A tyrosine, flanked on its helix by a valine and an isoleucine, is the landmark of this site on the thiosulfate sulfurtransferase GlpE from Gammaproteobacteria. The binder is a nanobody, numbered sequentially along its chain. Every structure and binding outcome here is a computer prediction, not a measurement.

Target: MSNWTHITADELLPNITEWNIVDIRDGNAFSQGHIPGAFHLTNDNVYDYIHKHDFTTPLVVVCYVGNSSRGAAEVLSNSGFENVYSLDGGMSFWRSAHPNIIEFQDD

Starting nanobody: EVQLQASGGGLVQAGGSLRLSCAASRSILGMMETGWYRQAPGKQRELVASINILGRKNYPDSVKGRFAISRDNAENTVYLQMNSLKPEDTAVYYCNTRDIYGRDFWGQGTQVTVSS

Computed backbone of the complex, before any changes:
Amino acid sequence: MSNWTHITADELLPNITEWNIVDIRDGNAFSQGHIPGAFHLTNDNVYDYIHKHDFTTPLVVVCYVGNSSRGAAEVLSNSGFENVYSLDGGMSFWRSAHPNIIEFQDD
Amino acid sequence: EVQLQASGGGLVQAGGSLRLSCAASRSILGMMETGWYRQAPGKQRELVASINILGRKNYPDSVKGRFAISRDNAENTVYLQMNSLKPEDTAVYYCNTRDIYGRDFWGQGTQVTVSS
């Protein structure tokens, strides 16, 4: 039974420094702008990520438009993370809603 | 983009043992769950063993104690050890792996036939 849920950009904004955010988009998309403090999660680093992070801290999954992050939220919730969210509208909507709150790879 | 190749099937007498191998075309270290399924003619495909990214294993009651899944991350291979085989274990066995995006990748099946 899945325990992930949806979260909006406005609901996420006040928590971006306290919660864990993972971005599952490709590397070029991540480099060209992501939510401040987001971690670029891939099949190559997820093993290490899971072993280095507290399962009790809320985890938000970000994709392009909010669709593929739902599948990722489900599998991450099933791996042991207790509070997993999928960001509605993904990075596409975040850019529209909070265009001045975006980080680039080389910060 | 992960290709899986299952092998090790064959004909075996009841009470015998068989080990299946599932070789992946790339690293399976980051796969959230990997497992074995089987399908007999006229029946639905069913899970027989799984191992998740944390190493937790799961078996249905029908095979618990007789089948054992293991993973060799260095060889990108998952194994199914099948002991005390019964004719009802006769099926095509498939391996599957699931990535962080929730995508499932399936291997081609390998036939296991258990004669009485």

That tyrosine is the target's Y47, and its helix also carries V46, I50 and H51. A second helix contributes G71, A72, V75, L76, N78 and S79, and loops supply I24, L41, T42, N43 and F55. Mutations are always in the nanobody, and each design is compared with the baseline, the best so far.

What does L29I/I100L do? In CDR1, L29 rests on the target's Y47, while in CDR3, I100 touches L41, T42 and V46 and hydrogen-bonds to N43 through its backbone. Predicted binding is stronger, and the pair becomes the baseline. I29 stays on Y47, and L100 trades V46 for L76 while keeping its other contacts. Moving the branch points may improve the fit, but neither mutation can be credited alone.

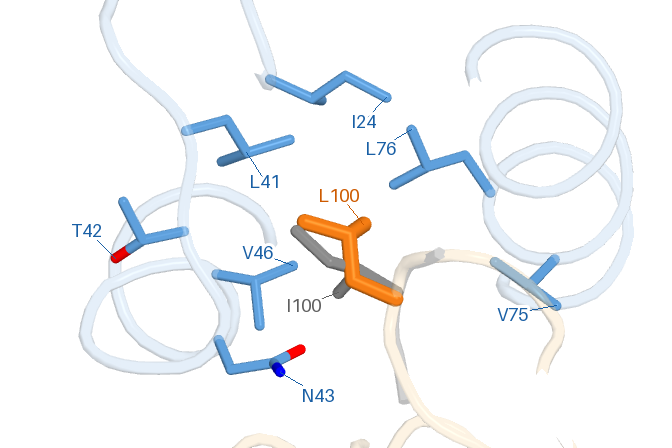
I100L near I24, L41, N43, V46 and L76, with the old side chain gray, the new one orange and target residues blue. Here and below, any dashes link polar atoms that lie close in one sampled model; the text follows the consensus of the predictions, so the two can differ.

How does L54Y fare in CDR2, where the leucine lies against the target's I50 and F55? It is predicted to bind more weakly. The tyrosine keeps both partners, adds H51 and S79, and hydrogen-bonds to the backbone of I50. The extra contacts do not explain the loss, though the rigid ring may fit less comfortably.

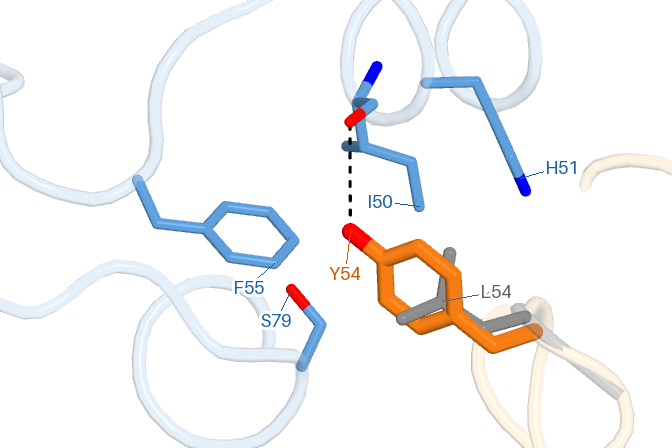
L54Y beside the target's I50, H51, F55 and S79.

What about I53L, at a CDR2 residue that spans the target's V46, Y47 and I50? The predicted effect is negative. Leucine holds Y47 and I50 but loses V46, suggesting that isoleucine's branch near the backbone suits this helix face.

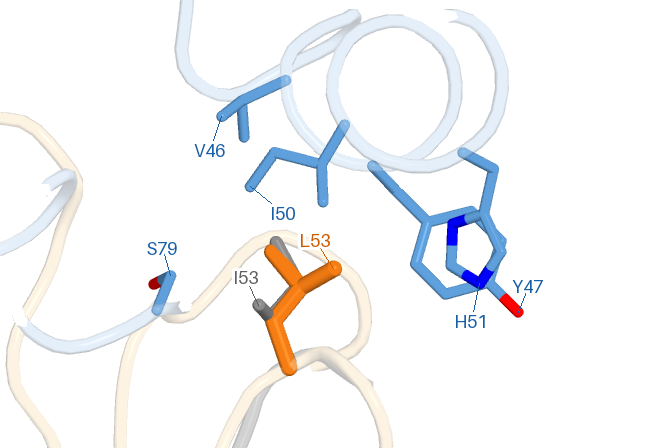
I53L with the target's V46, Y47 and I50.

What happens with M32T in CDR1? The methionine bridges both target helices, touching V46, I50, V75 and L76. Predicted binding is far weaker. Threonine retains only V75, probably because it is too short to cross the hydrophobic patch.

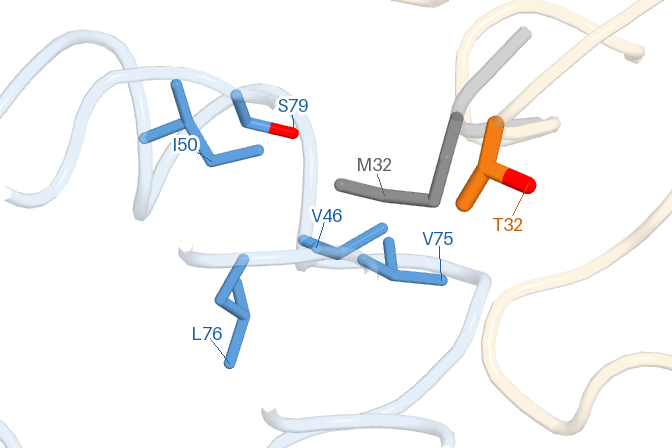
M32T among the target's V46, I50, V75 and L76.

How does CDR3 respond to D99H/L100T? D99 only grazes the target's N43 and V75, whereas L100 sits against L41, T42 and L76, its backbone bonded to N43. The pair is predicted to be strongly deleterious. No reliable placement of the nanobody emerges, so contacts cannot be read. A small polar residue may serve poorly at 100, but the histidine could also be responsible.

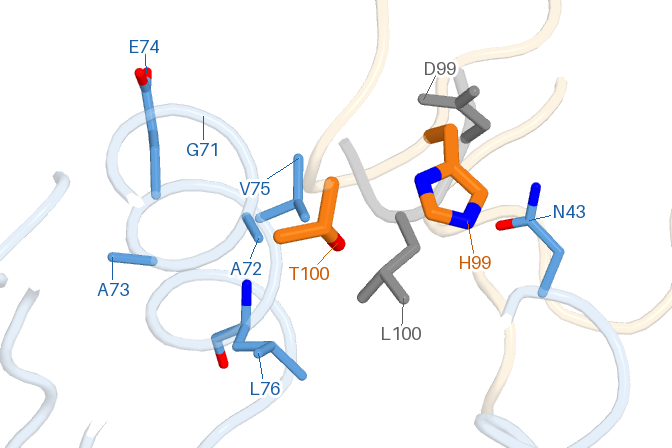
D99H/L100T laid onto the earlier design's pose, near the target's N43, A72, V75 and L76.

And I53F/L100Y? These replace the isoleucine on the target's V46, Y47 and I50 and the leucine on L41, T42 and L76. The design is predicted to bind much more weakly, with no trustworthy pose. Either ring might crowd a space that suits an aliphatic side chain.

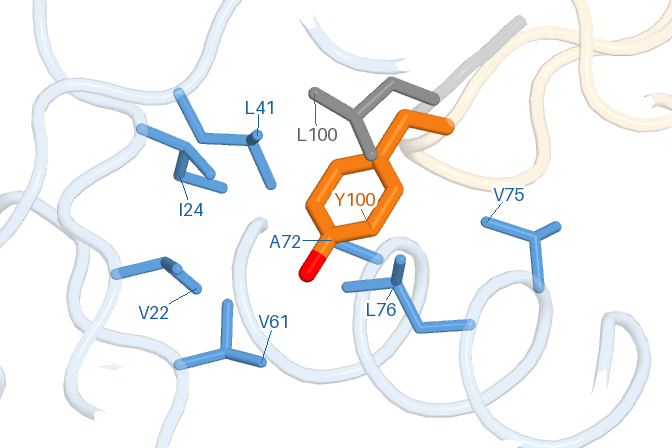
L100Y laid onto the earlier design's pose, among the target's I24, L41, A72 and L76.

What does M32V make of the methionine's place between the target's V46, I50, V75 and L76? The predicted effect is strongly negative. Valine reaches only V75, although the nanobody's L100 picks up V46. Since valine is nonpolar and fails as threonine does, lost reach is a likelier cause than polarity.

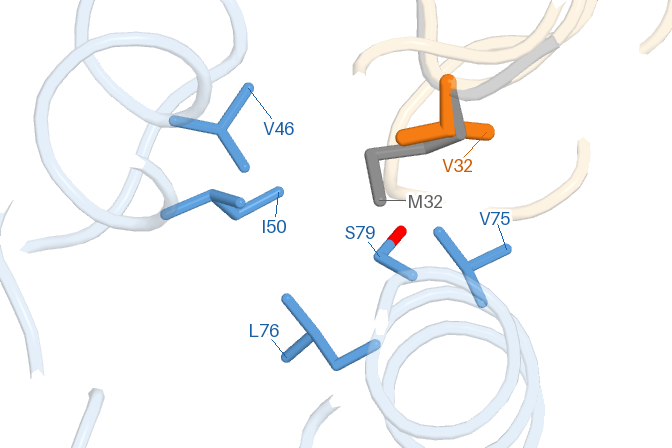
M32V facing the target's V46, I50, V75 and L76.

What follows from L100H alone, at the leucine lodged against the target's L41, T42 and L76? Predicted binding is much weaker, and the docking is again uncertain. Here one mutation is enough, plausibly because a polar ring is ill suited to these largely hydrophobic surroundings.

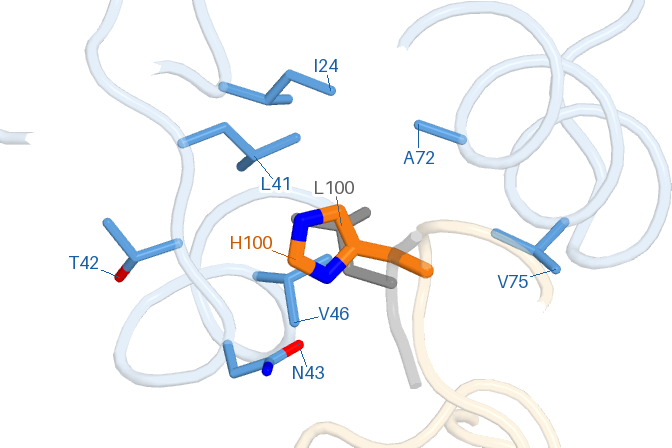
L100H laid onto the earlier design's pose, near the target's I24, L41, T42 and N43.

Where does M32A lead, trimming the side chain that touches the target's V46, I50, V75 and L76? It is predicted to be highly deleterious. Alanine keeps only V75, and the interface shifts: the nanobody's L54 exchanges F55 for S79, its L100 exchanges L76 for A72, and its R26 forms a salt bridge with the target's D44. These new contacts apparently cannot replace the bridge between the helices.

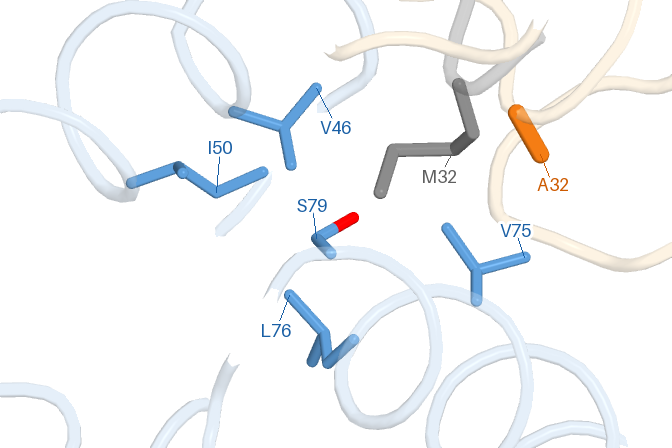
M32A with the target's V46, I50, V75 and L76.

What of I29P/I53E? Both isoleucines lean on the target's Y47, and I53 also covers V46 and I50. The design is predicted to bind far more weakly. P29 now touches D44, E53 touches I50 and hydrogen-bonds to S79, and the nanobody's M32 loses L76. Neither mutated residue meets Y47 any longer, a likely cost, though the effects of the proline and the charge cannot be separated.

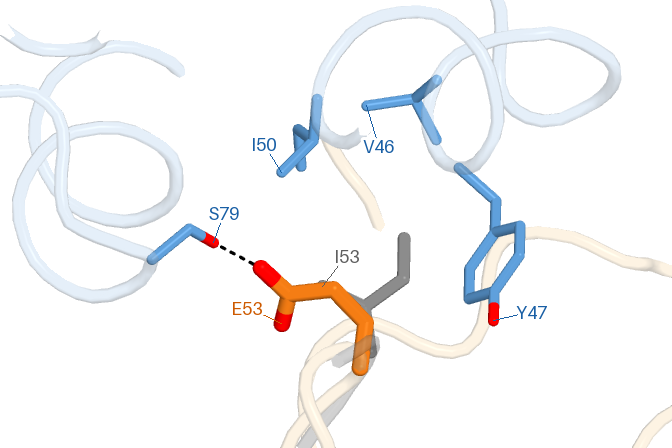
I53E beside the target's V46, Y47, I50 and S79.

How does K57T play out, at a CDR2 lysine with no lasting target contact? The mutation is predicted to be beneficial and joins the baseline. Threonine makes no lasting contact either, so the interface does not explain the gain. An effect on loop shape or overall charge is conceivable.

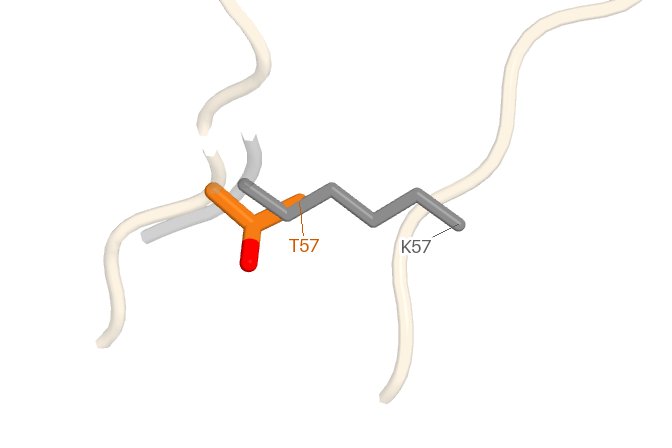
K57T, with no target residue close enough to be drawn.

What does R98H do in CDR3, where the arginine lies on the target's V75? Predicted binding is weaker. Histidine merely brushes V75, and the nanobody's M32 loses I50. Arginine's long hydrocarbon stem probably provides packing that the shorter ring cannot.

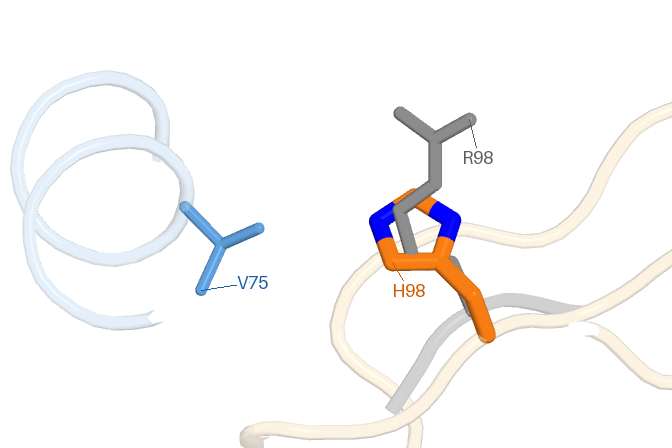
R98H next to the target's V75.

What comes of D99L/L100F? In the current baseline, D99 packs against the target's N43 and hydrogen-bonds to it, while L100 holds L41, T42 and L76. The predicted effect is sharply negative, and no dependable pose appears. Leucine cannot make the aspartate's side-chain hydrogen bond, and phenylalanine may be too bulky, so either could be at fault.

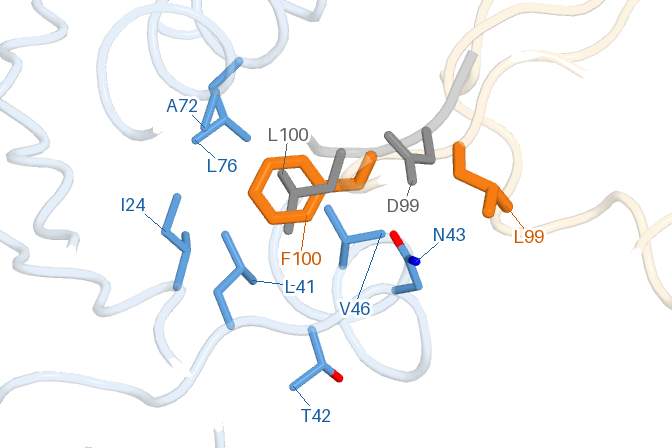
D99L/L100F laid onto the earlier design's pose, near the target's L41, T42, N43 and L76.

And D99E, which lengthens that partner of the target's N43 by one carbon? It is predicted to be deleterious. Glutamate loses the hydrogen bond and only skims N43 and V75. The charge is unchanged, so the position of the carboxylate seems to matter.

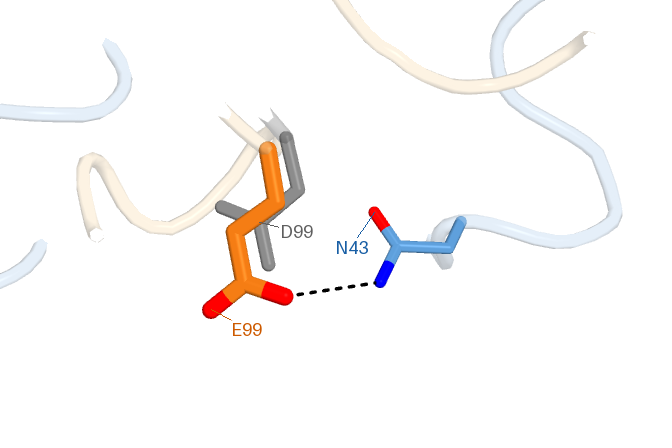
D99E beside the target's N43.

How does L54F fare, with the leucine now touching the target's I50, H51 and F55? It is predicted to bind more weakly. Phenylalanine keeps those partners and adds S79, but the nanobody's M32 loses I50. Both rings tried here fall short of leucine, which points to their bulk or shape rather than tyrosine's hydroxyl.

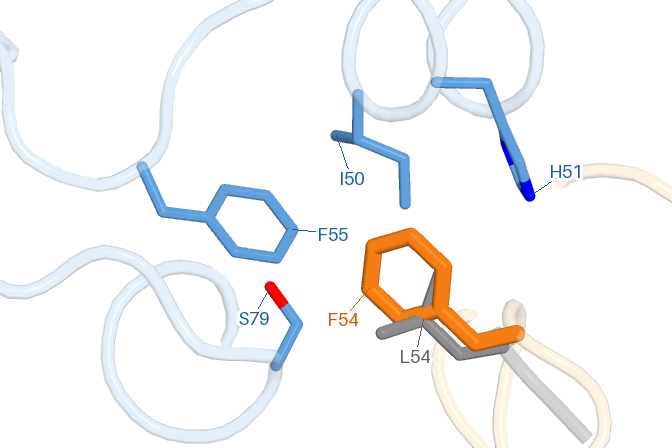
L54F among the target's I50, H51, F55 and S79.

What does G102A bring to CDR3, where the glycine scarcely reaches the target's V75? Predicted binding is stronger, and the mutation is kept. Alanine settles against G71, whose lack of a side chain probably leaves room for a methyl group. It may also stiffen the loop.

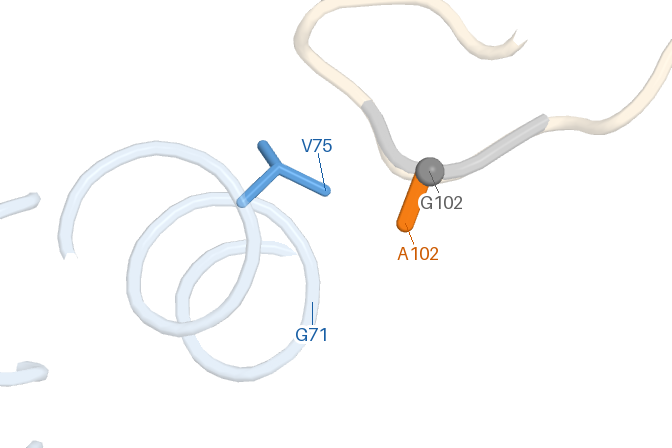
G102A near the target's G71 and V75.

The best design overall carries L29I/K57T/I100L/G102A. It is predicted to bind far more tightly than the starting nanobody, with a confidently modelled interface.

Final nanobody: EVQLQASGGGLVQAGGSLRLSCAASRSIIGMMETGWYRQAPGKQRELVASINILGRTNYPDSVKGRFAISRDNAENTVYLQMNSLKPEDTAVYYCNTRDLYARDFWGQGTQVTVSS

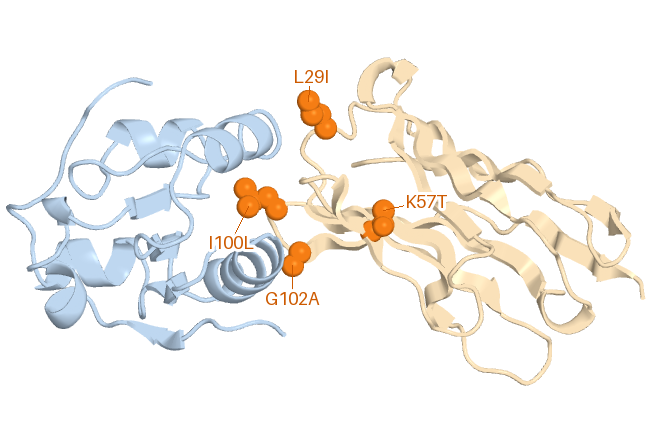
The whole final complex, with the target pale blue, the nanobody pale orange and side chains that differ from the start as orange spheres.

What, then, does this target want? The predictions favor aliphatic side chains of the right length and shape. A long methionine at nanobody position 32 joins the target's V46 and I50 to V75 and L76, isoleucines at 29 and 53 cover Y47, and leucine at 54 meets I50 and F55. In CDR3, they favor arginine at 98 on V75, aspartate at 99 bonded to N43, leucine at 100 against L41, T42 and L76, and alanine at 102 on G71. The nanobody's Y101, never varied, touches I24 and N43, and threonine is preferred to lysine at 57, away from the interface.

The predictions argue against shortening 32, placing rings at 54, putting histidine at 98 or 100, lengthening 99 and swapping 53 for leucine. Other replacements at 100, and proline at 29 or a ring or charge at 53, are suspect only from paired mutations. Added contacts alone do not ensure tighter predicted binding.